# Antibody side chains against a Treponema PD-(D/E)XK nuclease domain

An arginine stands out at this site, set in a strand close to a cluster of hydrophobic side chains and a short charged loop. It belongs to the target, a PD-(D/E)XK nuclease domain-containing protein from Treponema, of which the sequence here may be a single domain. The binder is an antibody Fv.

Target sequence: MDCIVQTETAVYIFEFKLGAKGSPDEAIAQIKEKNYAGKYASCGKPIMLIGASFDERKRTIKEWKAVGI

Starting antibody: VH: EVQLLESGGGVVQPGGSLRLSCAASGFTFILAFMNWVRQAPGRGLEWVSAIFVIVGKTYYADSVKGRFTISRDNSKNTLYLQMNSLRAEDTAVYYCAKDIDVYYGTTIDYIIAYWGQGTLVTVSS VL: DIVMTQSPLSLPVTPGEPASISCRSSQSLLGDYGKNYLDWYLQKPGQSPQLLIYLASNRASGVPDRFSGSGSGTDFTLKISRVEAEDVGVYYCMQGYEIPDTFGQGTRLEIK

Backbone model:
């Protein structure tokens, strides 16, 4: 499920994958493939793509990555 | 200054329904892990339900599964607990609670840390 | 579900003396990277619970250093090096290792 957070200094675009089926790299690839950043391209702020893998059995992010564009 | 304010408690007959609300401020609500925890009068703490707000993944204690529904309204920074088919043993103070994020490398653990003042639910004939 | 057992359930103490509370889990709370998913809470009379110790040994923000946590696996201890009147209340351990989160029964600390 995607979320976009705009701050004064940056736009953060999140994609989360549940369980063992998704990786941070796959989440980031999905953000790029779906072009979630497109409508923020002209805002003049850095855009950060955040991909994360969530452990459904625990309240834990197993792994996350951030990529600037 | 995390602030959590519960409301919606009251007296209801067995089989009845109530909806609890928790107005939240002082943090980015959509990134939060949020909980309901209850305490029967004179008794200990019992975790009831949780939601990872951004993902919408919900969790329930077996004692409430199928009867209670946790939800949120991100535009209002508000957490909800819909309680149906209420029983006498559901009588408790219900706390809204927020986790803190604890980072270790690329992992994040969520730890229940901030609690509201609670709202009392009494299920009585 | 993981069962959490506290002892003692009632703990009368003289001000200025140390106190120790034990918490035992029905299965190991030791996770990856050596982390133990055991938290301690204090509920003062008439108040909401407050976090004291997280991940077995880390003090939460604003918690005095007279409080310390230790233990690993299934056996955990909360220690208060010198009890003060403001420490009165009920202490709970809780496991965050797996959902559903579960609490111990509570230890009531009282000034005698």
């Amino acid at each position: 499920m995607d979320c976009i957070v705009q701050t004064e200094t940056a736009v953060y675009i999140f994609e989360f994958k549940l369980g063992a089926k998704g990786s941070p790299d796959e989440a980031i690839a999905q953000i790029k493939e779906k072009n979630y950043a497109g409508k923020y391209a002209s805002c003049g702020k850095p855009i950060m793509l955040i991909g994360a893998s969530f452990d459904e059995r625990k309240r834990t992010i197993k792994e996350w990555k951030a990529v600037g564009i | 200054e995390v602030q959590l304010l519960e409301s919606g408690g009251g007296v209801v007959q067995p089989g009845g329904s109530l909806r609890l609300s928790c107005a939240a401020s002082g943090f980015t609500f959509i990134l939060a892990f949020m909980n309901w925890v209850r305490q029967a009068p004179g008794r200990g703490l019992e975790w009831v339900s949780a939601i990872f707000v951004i993902v919408g993944k919900t969790y329930y204690a077996d004692s409430v599964k199928g009867r209670f529904t946790i939800s949120r309204d991100n535009s209002k920074n508000t957490l909800y607990l819909q309680m149906n088919s209420l029983r006498a043993e559901d009588t408790a103070v219900y706390y809204c609670a927020k986790d803190i994020d604890v980072y270790y490398g690329t992992t994040i653990d969520y730890i229940i840390a901030y609690w509201g003042q609670g709202t009392l639910v009494t299920v009585s004939s | 579900d993981i069962v959490m057992t506290q002892s003692p359930l009632s703990l009368p103490v003289t001000p200025g003396e140390p106190a120790s509370i034990s918490c035992r889990s029905s299965q190991s709370l030791l996770g990856d990277y050596g982390k133990n998913y055991l938290d301690w809470y204090l509920q003062k009379p008439g108040q909401s619970p407050q976090l004291l110790i997280y991940l077995a040994s880390n003090r939460a923000s604003g918690v005095p250093d007279r409080f310390s946590g230790s233990g690993s696996g299934t056996d955990f201890t909360l220690k208060i090096s010198r009890v003060e009147a403001e420490d009165v209340g009920v202490y709970y351990c809780m496991q965050g290792y797996e959902i559903p989160d579960t609490f111990g029964q509570g230890t009531r600390l009282e000034i005698k």

All structures and binding outcomes here are computed, and none is measured. Numbering runs sequentially along each chain, and antibody residues are labelled heavy or light. Each round makes one swap in the best design so far and is judged against that design.

## Round 1: heavy V55I

Heavy V55, in CDR-H2, rests against target F16 and L18. Swapping it for isoleucine is predicted to boost binding, and the change is kept.

The new side chain still meets target F16, trades L18 for F54 and also reaches D2. Isoleucine keeps the branching of valine while adding a carbon, which probably lets it cover more of this aromatic surface.

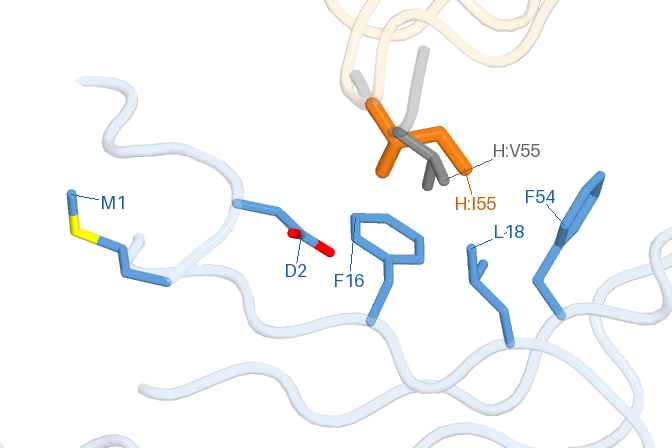
Heavy V55I beside target D2, F16, L18 and F54, with the old side chain in gray, the new one in orange and target residues in blue. The close-ups each come from a single predicted structure, whose polar contacts are dashed; the text follows the consensus of the predictions, so the two can differ.

## Round 2: heavy D109P

In CDR-H3, heavy D109 forms a hydrogen bond with target T60. With proline here, predicted affinity falls sharply, so the aspartate stays.

The variant cannot be placed on the target with confidence. Proline removes the hydrogen-bonding side chain and constrains the backbone between heavy I108 and Y110, both of which pair with the target's main chain. Distortion of that pairing is a plausible cause.

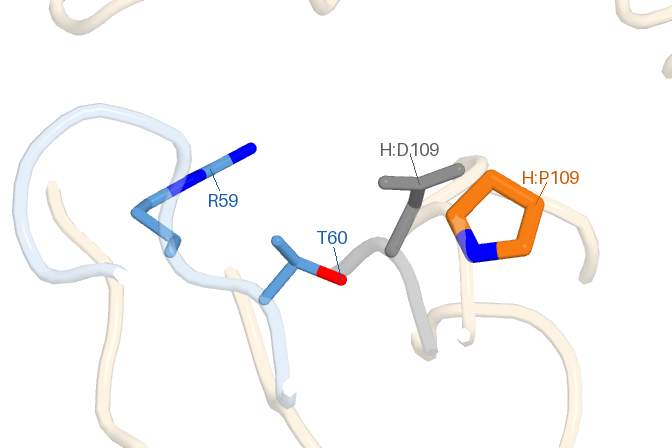
Heavy D109P with target R59 and T60.

## Round 3: heavy T106S

Heavy T106 in CDR-H3 lies against target E63 and shares a main-chain hydrogen bond with target W64. The swap to serine is predicted to be neutral and is not adopted.

Serine preserves both interactions, and heavy Y103 picks up a contact with target W64. The threonine methyl group appears dispensable, as might be expected where the hydrogen bond comes from the backbone.

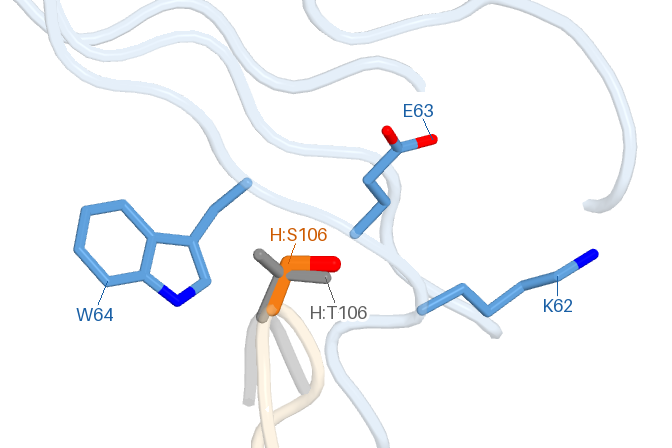
Heavy T106S alongside target K62, E63 and W64.

## Round 4: heavy F33I

The ring of heavy F33, in CDR-H1, touches target F54 and R59. Isoleucine in its place comes out far behind in the prediction and is discarded.

No reliable binding arrangement emerges, so any explanation is tentative. A flat aromatic ring can sit against both a phenylalanine and an arginine, and a shorter, branched side chain probably cannot fill the same space.

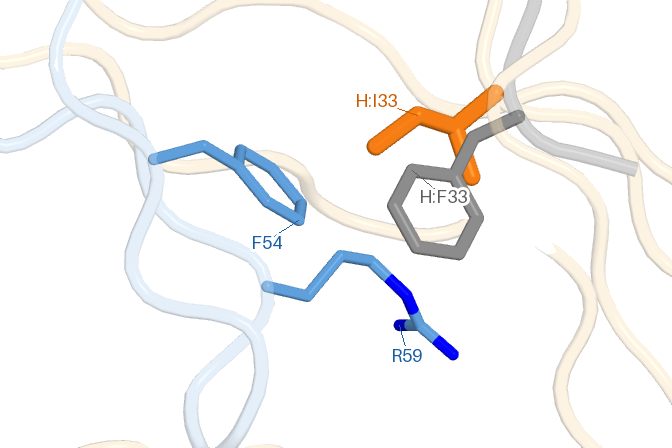
Heavy F33I near target F54 and R59.

## Round 5: light D101H

Light D101, in CDR-L3, makes a salt bridge with target R59. Replacing it with histidine is predicted to be strongly deleterious, and the aspartate is retained.

The modelled complex becomes too uncertain to read contacts from. Histidine is bulkier and lacks the negative charge, so it likely leaves the arginine less well compensated within the interface.

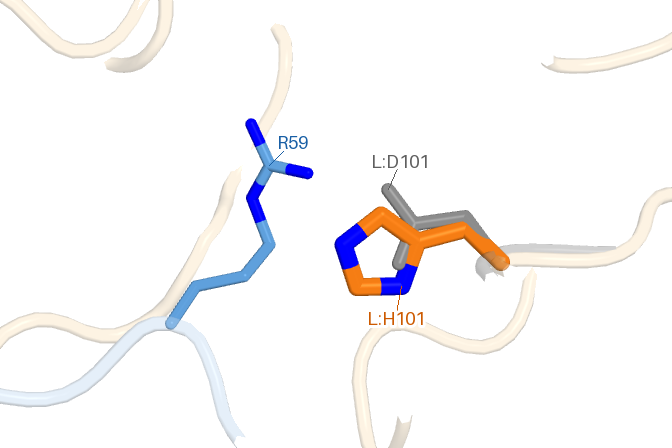
Light D101H and target R59, with the variant superimposed on the earlier design's pose.

## Round 6: heavy G105N

Heavy G105 in CDR-H3 only grazes target W64. Predicted binding is reduced when it becomes asparagine, so glycine remains.

Asparagine makes similarly marginal contact, while heavy Y103 again settles against target W64. These contacts do not explain the loss. The loop may need a backbone shape that glycine adopts more easily.

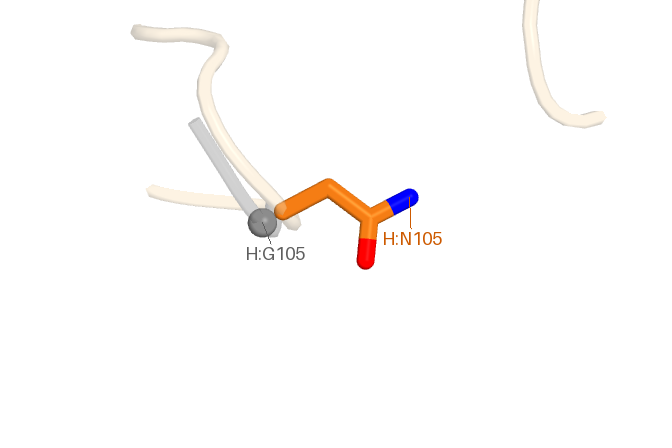
Heavy G105N, with no target residue close enough to be drawn.

## Round 7: heavy I54P

Heavy I54, in CDR-H2, contacts target C3, F14 and F16. The proline variant comes out ahead in the prediction and becomes the best design so far.

Proline itself touches only target F16, but new contacts appear elsewhere: heavy L31 with target V5, heavy Y103 with target W64, and closer packing of light D101 against target R59. The compact, rigid ring may steady CDR-H2 or let neighbouring loops sit closer. The heavy Y103 contact is unlikely to be the whole explanation, since it also appears in rounds 3 and 6 without a predicted gain.

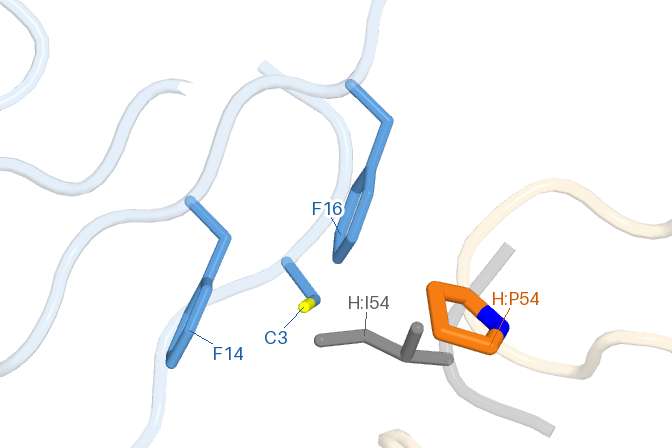
Heavy I54P facing target C3, F14 and F16.

## Round 8: heavy K57Y

Heavy K57, also in CDR-H2, forms a salt bridge with target E56. Swapping in tyrosine is predicted to be beneficial, and it carries forward with heavy P54 and I55.

The tyrosine lies across target L18, F54 and E56. Elsewhere, heavy Y110 loses its packing and backbone hydrogen bond with target R59, and light Y97 leaves target K58. Covering hydrophobic surface seems to outweigh these losses and that of the salt bridge, which may be worth little if exposed to water.

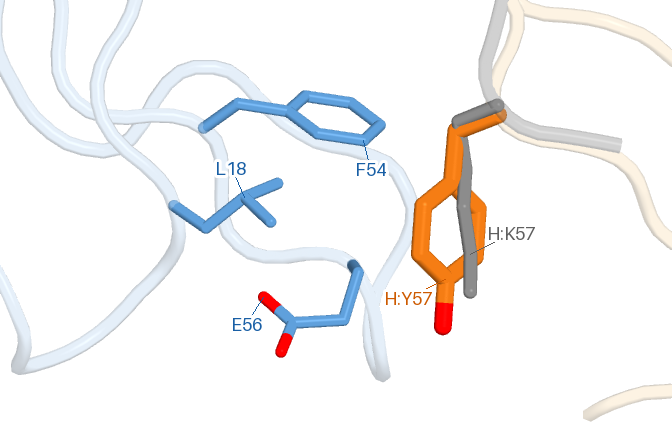
Heavy K57Y with target L18, F54 and E56.

## Round 9: heavy F33Y

This swap adds a hydroxyl to heavy F33, the ring against target F54 and R59. It is predicted to diminish binding, and phenylalanine stays.

Tyrosine keeps both partners. Heavy L31 gains target F16 and heavy Y110 recovers its backbone bond to target R59, while heavy I30 loses target C3. The hydroxyl may crowd the site or be buried without a partner. Taken with the larger predicted loss for isoleucine, this suggests a space suited to an unsubstituted aromatic ring.

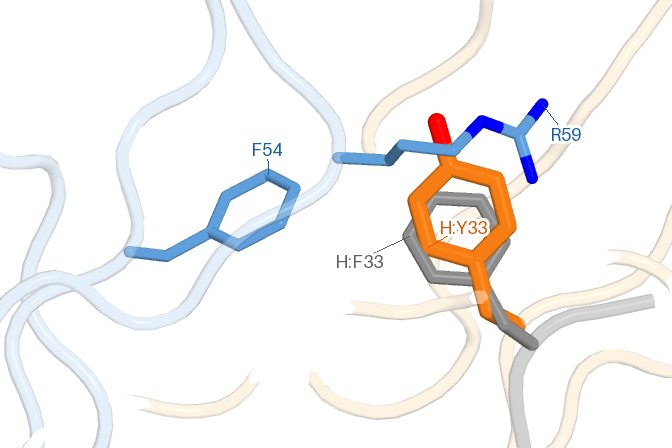
Heavy F33Y beside target F54 and R59.

## Round 10: heavy Y103F

Heavy Y103 in CDR-H3 now leans on target W64. With phenylalanine, predicted binding is essentially unchanged, and the design keeps tyrosine.

The contact with the tryptophan survives. The ring apparently supplies whatever this position contributes, with little help from the hydroxyl.

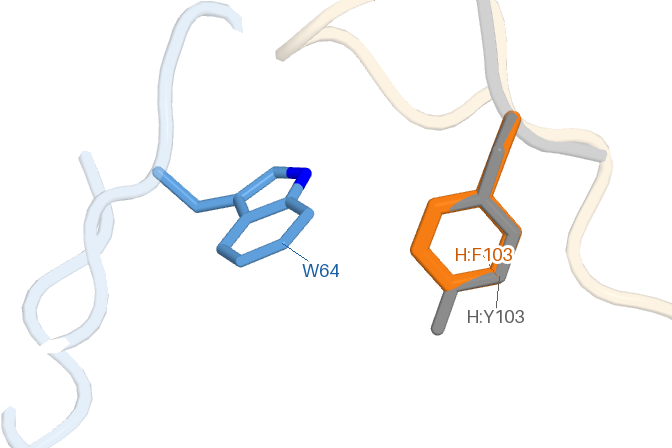
Heavy Y103F next to target W64.

## Round 11: heavy Y110Q

At this stage, heavy Y110 in CDR-H3 sits against target T60 and I61. Predicted affinity falls steeply on swapping it for glutamine, so the change is dropped.

Glutamine only brushes target R59 and I61, and heavy T106 loses its main-chain bond to target W64. A flexible polar side chain probably cannot replace the broad ring, whose support may help hold the rest of the loop along the target strand.

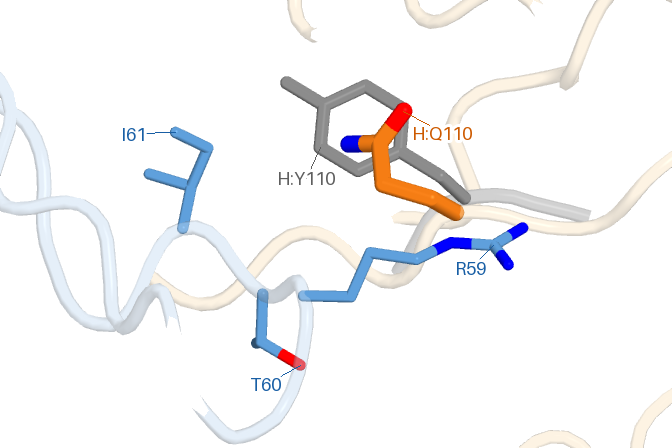
Heavy Y110Q near target R59, T60 and I61.

## Round 12: light D101E

Light D101, the salt-bridge partner of target R59, is lengthened to glutamate. This variant comes out behind in the prediction and is set aside.

The salt bridge persists, the glutamate also presses against the arginine, and heavy L31 gains target F16. No lost contact accounts for the result, though the extra methylene may strain the fit. The predicted penalty is milder than for histidine, suggesting that charge matters most and length also counts.

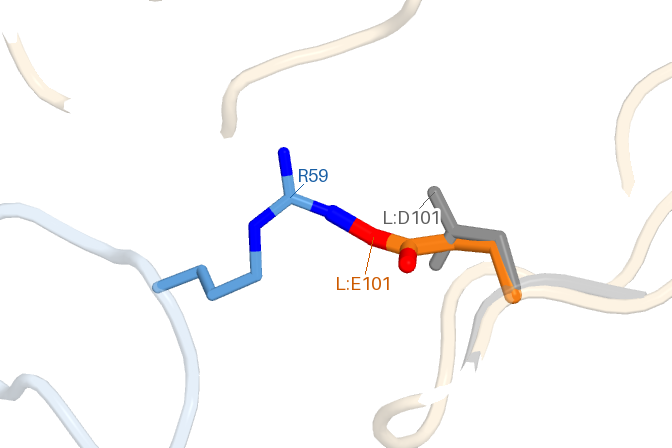
Light D101E with target R59.

## Round 13: heavy Y57D

Heavy Y57 spans target L18, F54 and E56. Aspartate here is predicted to diminish binding greatly, and tyrosine is kept.

The short side chain hardly reaches any of these residues, although heavy L31 gains target F16. The likely costs are uncovered hydrophobic surface and a negative charge near target E56, where the original lysine offered a complementary one.

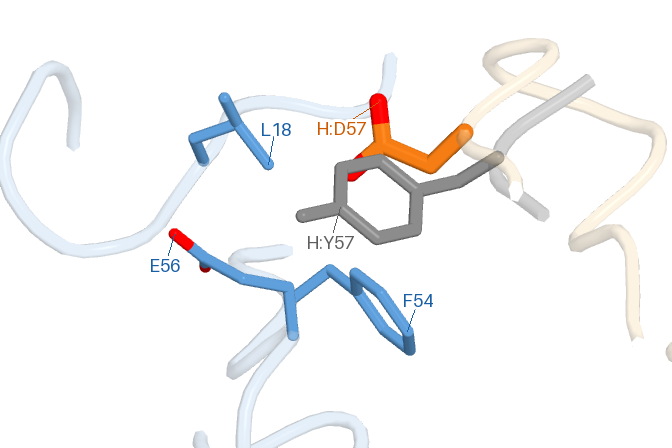
Heavy Y57D opposite target L18, F54 and E56.

## Round 14: heavy Y57W

The same tyrosine, lying over target L18, F54 and E56, is swapped for tryptophan. Predicted binding is much reduced, leaving the best design so far as it is.

Tryptophan holds target L18 and F54 but loses E56, and heavy Y59 loses its hydrogen bond to the backbone of that glutamate. Heavy Y110 shifts from target T60 to R59, regaining its backbone bond, while heavy D109 bonds to target T60. The larger ring may disturb the fit around the target loop. Tyrosine seems best able to cover the hydrophobic patch while staying compatible with target E56.

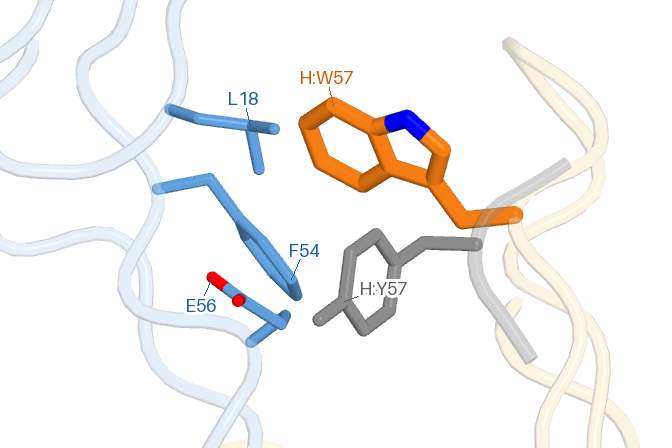
Heavy Y57W beside target L18, F54 and E56.

## Round 15: heavy L31W

Heavy L31, in CDR-H1, nestles among target C3, V5 and F14. Tryptophan is predicted to be highly deleterious here and is not taken up.

It still meets target V5 and F14, but both it and heavy I30 lose target C3. In CDR-H3, heavy T107 trades packing against target K62 for a hydrogen bond to its backbone, heavy D109 bonds to target T60, and heavy Y110 loses that threonine. The bulky ring probably fits poorly and shifts the antibody on the site.

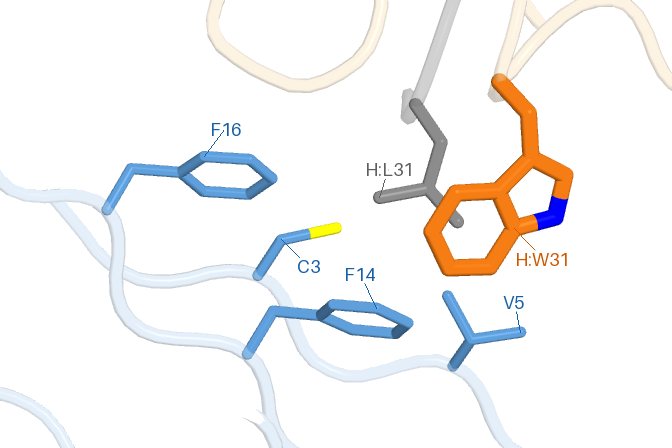
Heavy L31W among target C3, V5, F14 and F16.

## The resulting design

The best design overall is the one from round 8, carrying heavy I54P, V55I and K57Y, all in CDR-H2. It comes out far ahead of the starting antibody in the prediction, with a confidently modelled interface.

Final antibody: VH: EVQLLESGGGVVQPGGSLRLSCAASGFTFILAFMNWVRQAPGRGLEWVSAIFVPIGYTYYADSVKGRFTISRDNSKNTLYLQMNSLRAEDTAVYYCAKDIDVYYGTTIDYIIAYWGQGTLVTVSS VL: DIVMTQSPLSLPVTPGEPASISCRSSQSLLGDYGKNYLDWYLQKPGQSPQLLIYLASNRASGVPDRFSGSGSGTDFTLKISRVEAEDVGVYYCMQGYEIPDTFGQGTRLEIK

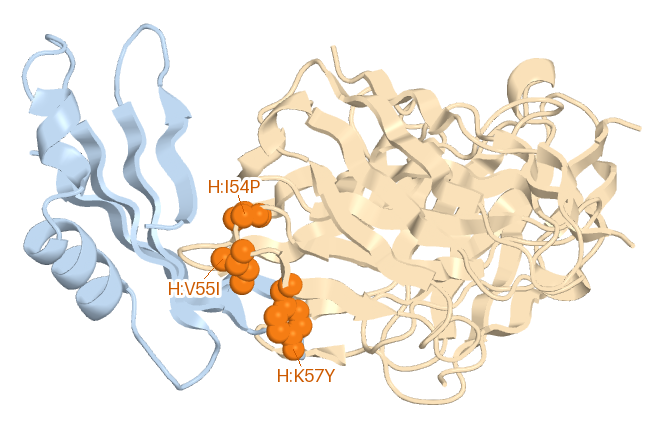
The whole final complex, with the target in pale blue, the antibody in pale orange and side chains that differ from the start as orange spheres.

## What the predictions favor at this site

Around target R59, the predictions favor a short acid at light 101 and phenylalanine at heavy 33, which also meets target F54. Lengthening the acid or adding a hydroxyl to the ring lowers predicted binding, and histidine or isoleucine, respectively, lowers it much further.

The hydrophobic face is best served by nonpolar side chains of fitting size. Heavy L31 covers target C3, V5 and F14, while heavy P54 and I55, alongside the untested heavy F52, gather around target F16 and F54. Tyrosine at heavy 57 links target L18 and F54 with E56. Tryptophan at heavy 31 or 57 and aspartate at heavy 57 are best avoided.

Along the strand from target T60 to W64, the predictions favor preserving the main-chain pairing through heavy T106 and I108, with glycine at heavy 105, tyrosine at heavy 110 and no proline at heavy 109. Serine at heavy 106 and phenylalanine at heavy 103 are tolerated, with no predicted gain.